# A minibinder on the helices of a MazG domain

The starting design is an 83-residue minibinder that lays its third and fourth helices against the putative catalytic core domain of a MazG NTP pyrophosphohydrolase from Oscillatoriales.

Target: MNLAEYQQQAEKTYQPPSNLENSLAYITWVLGVSAKAGELSWRVTQLINESDGEMDYQTTLQIMDVMGFILWNMSQLASELKINLSDIAVSNLQKVAQLDNP

Starting design: SSTKEKIMEFVDNNTDQPEKGLEQATQKLHDAVDAGELSRAEIIELILHINAAFASSGGPEFADLVEKKMVEALVEFLSEENQ

The binder's Ile44, Ile47, Leu48, Met70 and Leu74 cover a hydrophobic strip formed by the target's Leu20, Ile27, Val30 and Leu31. On either side, the binder's Arg40 and Asp64 form salt bridges with the target's Glu21 and Lys36, respectively.

All structures and binding effects here are computed, and none has been tested experimentally. Each variant is built on and compared with the best design so far, called the template.

## The hydrophobic strip and its borders

The first variant combines L48F, A52V and L74Y. The binder's Leu48 rests on target Val30 and Leu31, Ala52 grazes Ser34, and Leu74 meets Leu20 and Ile27. This variant is predicted to bind much worse. It has no reliable placement on the target, perhaps because three larger side chains crowd a close-fitting surface.

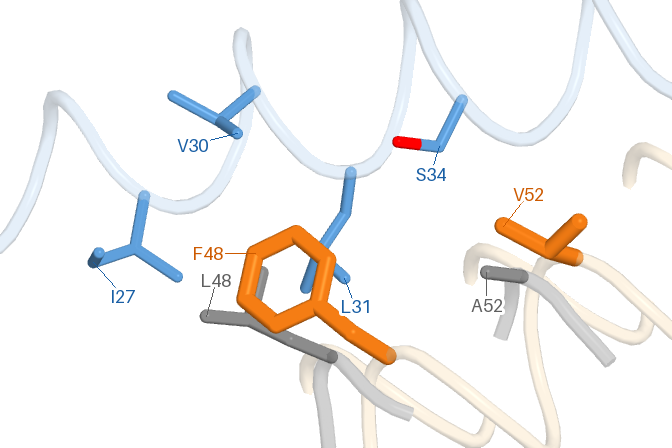
L48F and A52V near target Ile27, Val30, Leu31 and Ser34, with old side chains gray, new ones orange and target residues blue. Dashes in these pictures mark polar contacts in a single prediction; only those that persist from model to model count as bonds in the text.

Next come A55D, S57V and A63S. The binder's Ala55 sits against target Ala35, while Ser57 brushes Trp42 and Ala63 brushes Ala35 and Glu39. Predicted engagement falls relative to the template. The binding geometry is uncertain, but burying an aspartate beside a nonpolar alanine could be costly.

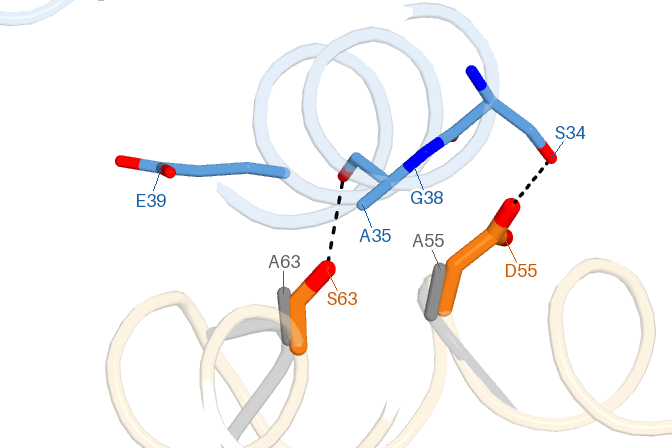
A55D and A63S near target Ser34, Ala35, Gly38 and Glu39.

I47E, S79D and E80R replace an isoleucine touching target Leu31 and two loop residues that skim target Asn19. When they are modeled, the complex is destabilized. No dependable arrangement emerges, and placing a charged glutamate on the hydrophobic strip is one plausible cause.

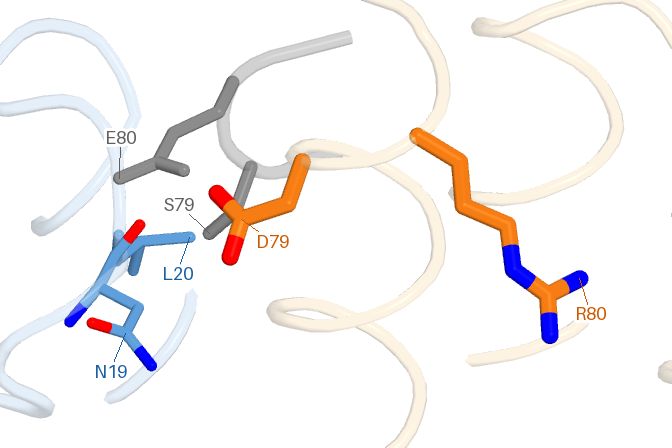
S79D and E80R near target Asn19 and Leu20.

## The binder's tail and neighboring helix

A55R, D64E and L78F alter the binder's contact with target Ala35, its salt bridge to Lys36 and its contact with Leu24, respectively. The variant is predicted to bind about as well, and the template stays. Arg55 hydrogen-bonds to target Ser34, and Phe78 lies against Glu21 and Leu24, with a backbone hydrogen bond to Glu21. Glu64 has no lasting partner, so gains and losses may cancel.

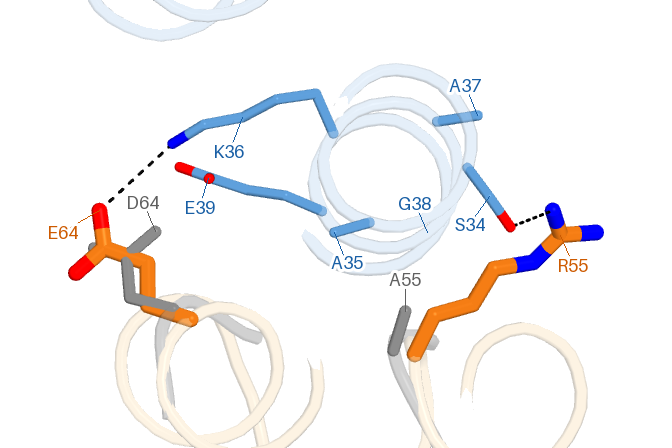
A55R and D64E beside the target stretch from Ser34 to Glu39.

L78F is then paired with E80K, replacing the leucine on target Leu24 and the glutamate that skims Asn19. Predicted engagement improves greatly, and this becomes the template.

Phe78 makes the same contacts as in the previous variant. Lys80 settles against target Asn19 and Leu20 and hydrogen-bonds to Asn22 and the backbones of Ser18 and Asn19. Together they appear to fasten the tail to the target's loop, and removing a negative charge near target Glu21 may help too. Neither replacement is tested alone.

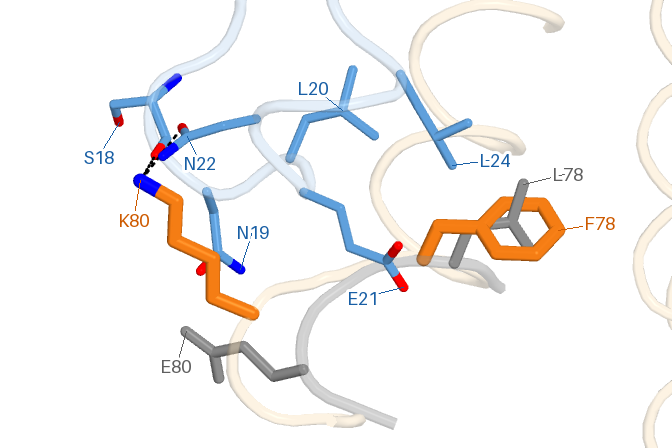
E80K and L78F with target Ser18 through Asn22 and Leu24.

The next set is T26I, S56P and L74M. The binder's Thr26 has no stable target contact, Ser56 touches target Gly38, and Leu74 touches Leu20 and Ile27. The modeled complex is stabilized, and all three carry forward into the new template.

Met74 keeps the leucine's partners and adds target Leu24, suggesting that a flexible chain suits this hollow. Pro56 stays on target Gly38 and may stiffen the binder's loop, while Ile26 remains off the interface. Their separate contributions are unknown.

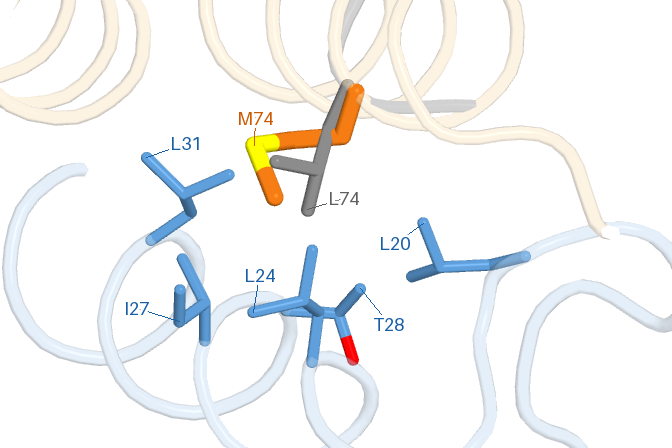
L74M among target Leu20, Leu24, Ile27, Thr28 and Leu31.

## Along the fourth helix and its loops

A63G and E67Q replace an alanine now resting on target Glu39 and a glutamate lying over target Gly32 and Ala35. This variant is predicted to bind worse. Gln67 adds target Leu31, but Gly63 leaves Glu39, and the binder's Pro60 loses a contact with target Arg43. Glycine may both thin the packing and loosen the helix.

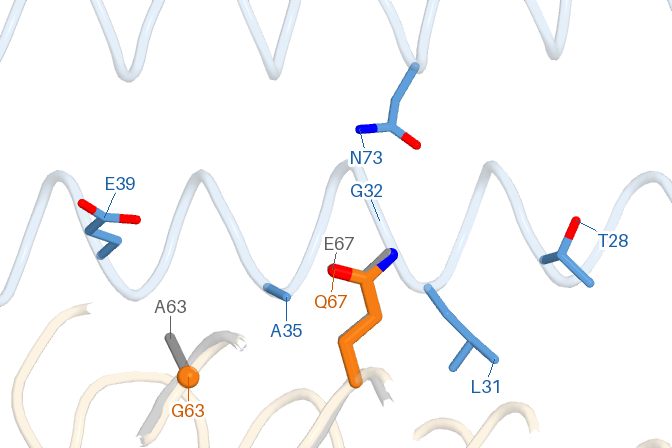
E67Q and A63G near target Leu31, Gly32, Ala35 and Glu39.

G59A, A63S and K80R change a glycine grazing target Trp42, the alanine on Glu39 and the lysine bonded to the target's loop. Computed engagement is reduced. Yet Ala59 now rests on Trp42, and Arg80 keeps the lysine's contacts while adding a hydrogen bond to the backbone of target Leu20. Ser63 makes only light contact, so weaker packing there may contribute, as may the loss of a flexible loop glycine.

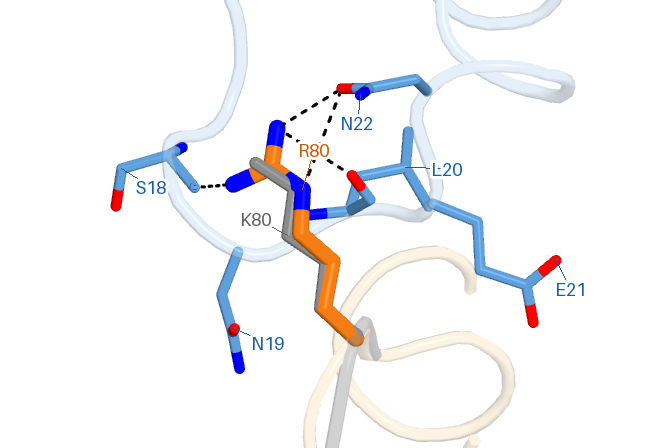
K80R beside target Ser18 through Asn22.

P56S and K80E restore two starting residues, replacing the proline on target Gly38 and the loop-binding lysine. In the model, the complex is destabilized. Ser56 still touches Gly38. Glu80 keeps the backbone bond to target Asn19, but loses the hydrogen bonds to Ser18 and Asn22 and lies against the like-charged Glu21. This supports a role for Lys80, although the proline may matter too.

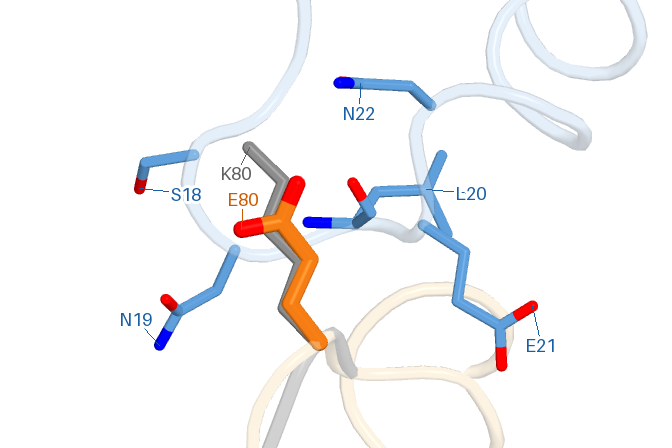
K80E beside target Ser18 through Asn22.

R40Y, G59E and F78Y replace the arginine paired with target Glu21, the glycine near Trp42 and the phenylalanine on Glu21 and Leu24. The variant is predicted to bind far worse. Glu59 touches Trp42, but Tyr40 cannot form the salt bridge. Tyr78 gains a hydrogen bond to target Ser23 while losing the backbone bond to Glu21, and the binder's Lys80 lets go of target Ser18. The grip around the target's loop seems to suffer.

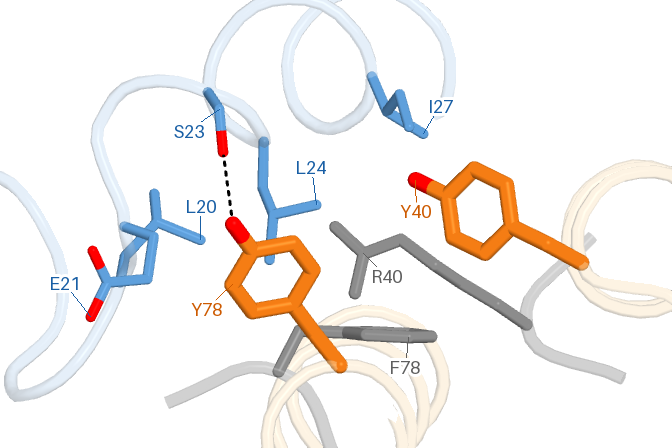
F78Y and R40Y near target Leu20, Glu21, Ser23, Leu24 and Ile27.

## The third helix and the turn beyond it

A55L, P56L and Q83H change residues touching target Ala35, Gly38 and Glu21, respectively. Predicted engagement drops sharply, with no trustworthy binding geometry. Two adjacent leucines may fit poorly over such small target residues, though the earlier Arg55 variant shows that position 55 can accommodate a long side chain.

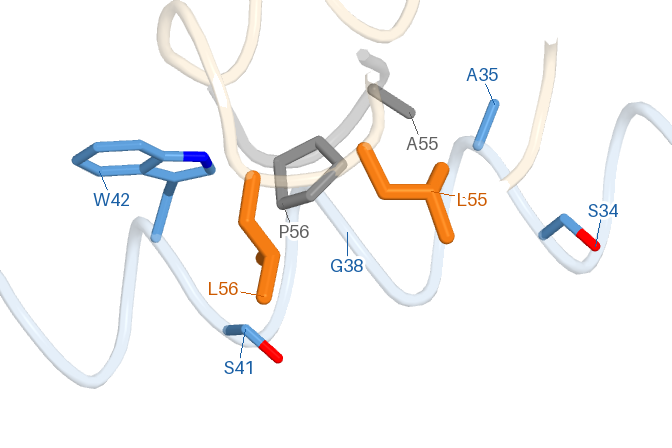
A55L and P56L facing target Ser34, Ala35, Gly38, Ser41 and Trp42.

L48V and N51Y replace two residues in contact with target Leu31, one of which, Asn51, also hydrogen-bonds to its backbone. When they are modeled, the complex is strongly destabilized and the binder's placement is unresolved. Valine has less reach than leucine, and tyrosine is unlikely to reproduce the asparagine's short polar link.

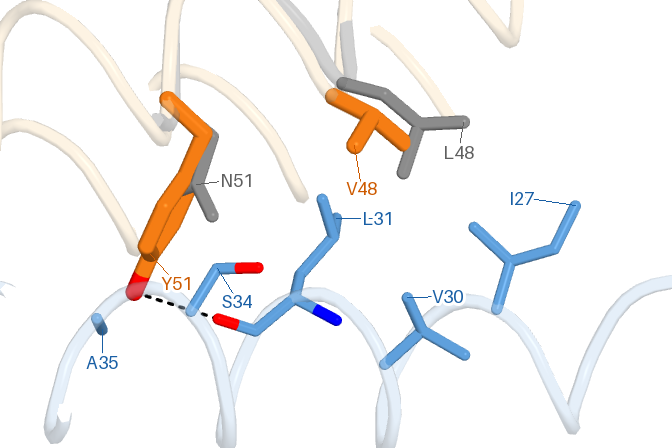
N51Y and L48V near target Ile27, Val30, Leu31, Ser34 and Ala35.

P56Y and V71I replace the proline on target Gly38 and a valine now touching target Thr28. This variant is predicted to bind worse. Ile71 keeps Thr28, while Tyr56 leaves Gly38 to reach target Ser41, Trp42 and Thr45, hydrogen-bonding to the threonine. The contacts do not explain the decline, though losing proline's rigidity might.

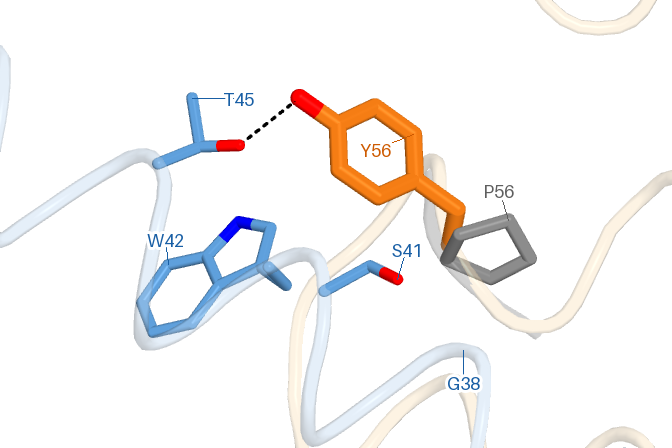
P56Y with target Gly38, Ser41, Trp42 and Thr45.

## Across the binding face

A52V, D64N and F78Q alter the alanine near target Ser34, the aspartate paired with Lys36 and the phenylalanine on Glu21 and Leu24. Computed engagement is greatly reduced. Val52 still only grazes Ser34, and Asn64 trades the salt bridge for a hydrogen bond. Gln78 bonds to the target's loop backbone but abandons Leu24, and the binder's Arg40 loses its salt bridge. The new hydrogen bonds apparently cannot make up for lost packing and charge pairing.

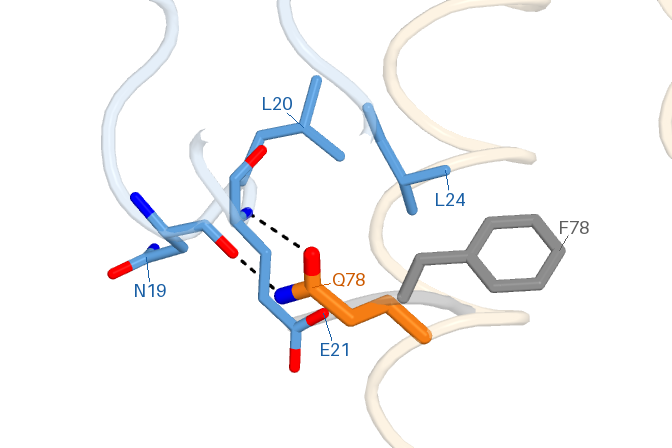
F78Q near target Asn19, Leu20, Glu21 and Leu24.

A55R, M74Q and Q83E replace the alanine on target Ala35, the methionine among Leu20, Leu24 and Ile27, and the glutamine on Glu21. The modeled complex is heavily destabilized, with no clear docking position. Since Arg55 was tolerated in another combination, the likelier causes are a polar glutamine in the hydrophobic hollow and a negative charge near target Glu21.

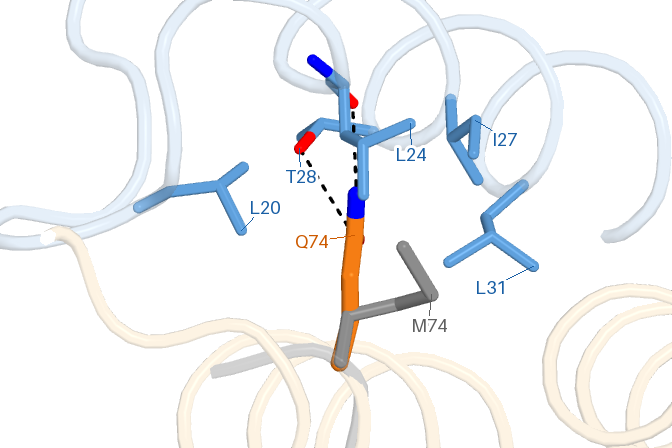
M74Q among target Leu20, Leu24, Ile27, Thr28 and Leu31.

N51F, D64T and Q83H change the asparagine bonded to target Leu31, the aspartate paired with Lys36 and the glutamine on Glu21. The variant is predicted to bind much worse and finds no convincing placement. Phenylalanine cannot make the asparagine's hydrogen bond, nor threonine the salt bridge, and either loss could contribute.

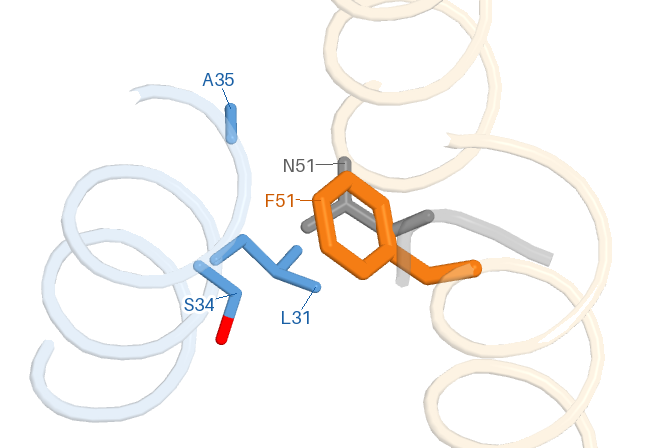
N51F near target Leu31, Ser34 and Ala35.

## What this target wants

The best design carries T26I, S56P, L74M, L78F and E80K. It is predicted to bind far better than the start, and its interface is modeled with confidence.

Final design: SSTKEKIMEFVDNNTDQPEKGLEQAIQKLHDAVDAGELSRAEIIELILHINAAFAPSGGPEFADLVEKKMVEAMVEFFSKENQ

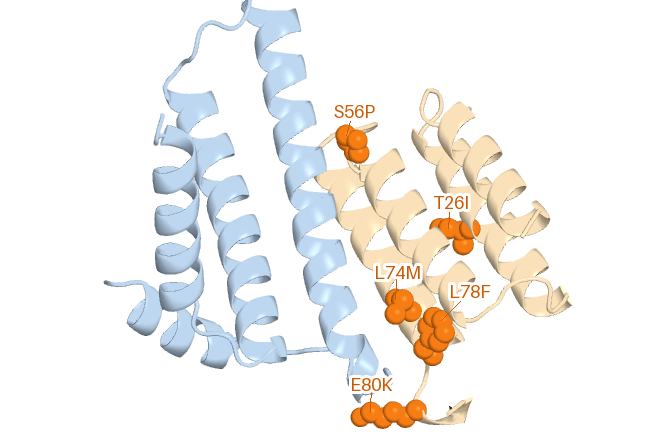
The final complex, with the target pale blue, the binder pale orange and side chains that differ from the start as orange spheres.

Because the replacements came in groups, preferences at single positions are inferences. The predictions favor aliphatic side chains at binder positions 44, 47, 48 and 70, with methionine at 74, over the target's strip from Leu20 to Leu31. They also favor keeping the binder's Asn51 for the backbone of target Leu31, Arg40 for Glu21 and, less certainly, Asp64 for Lys36.

In the binder's tail, the favored pairing is phenylalanine at 78, covering target Leu24, and lysine at 80, hydrogen-bonding along Ser18 to Asn22. Where the binder passes target Ala35 to Glu39, compact residues fare best: Ala55, Pro56 and Ala63.

The predictions argue against polar or charged residues on the hydrophobic strip, aromatic rings at binder positions 48, 51 and 74, and acidic tail residues near target Glu21. Extra hydrogen bonds alone are a poor guide, since several variants gain them and are still predicted to bind worse.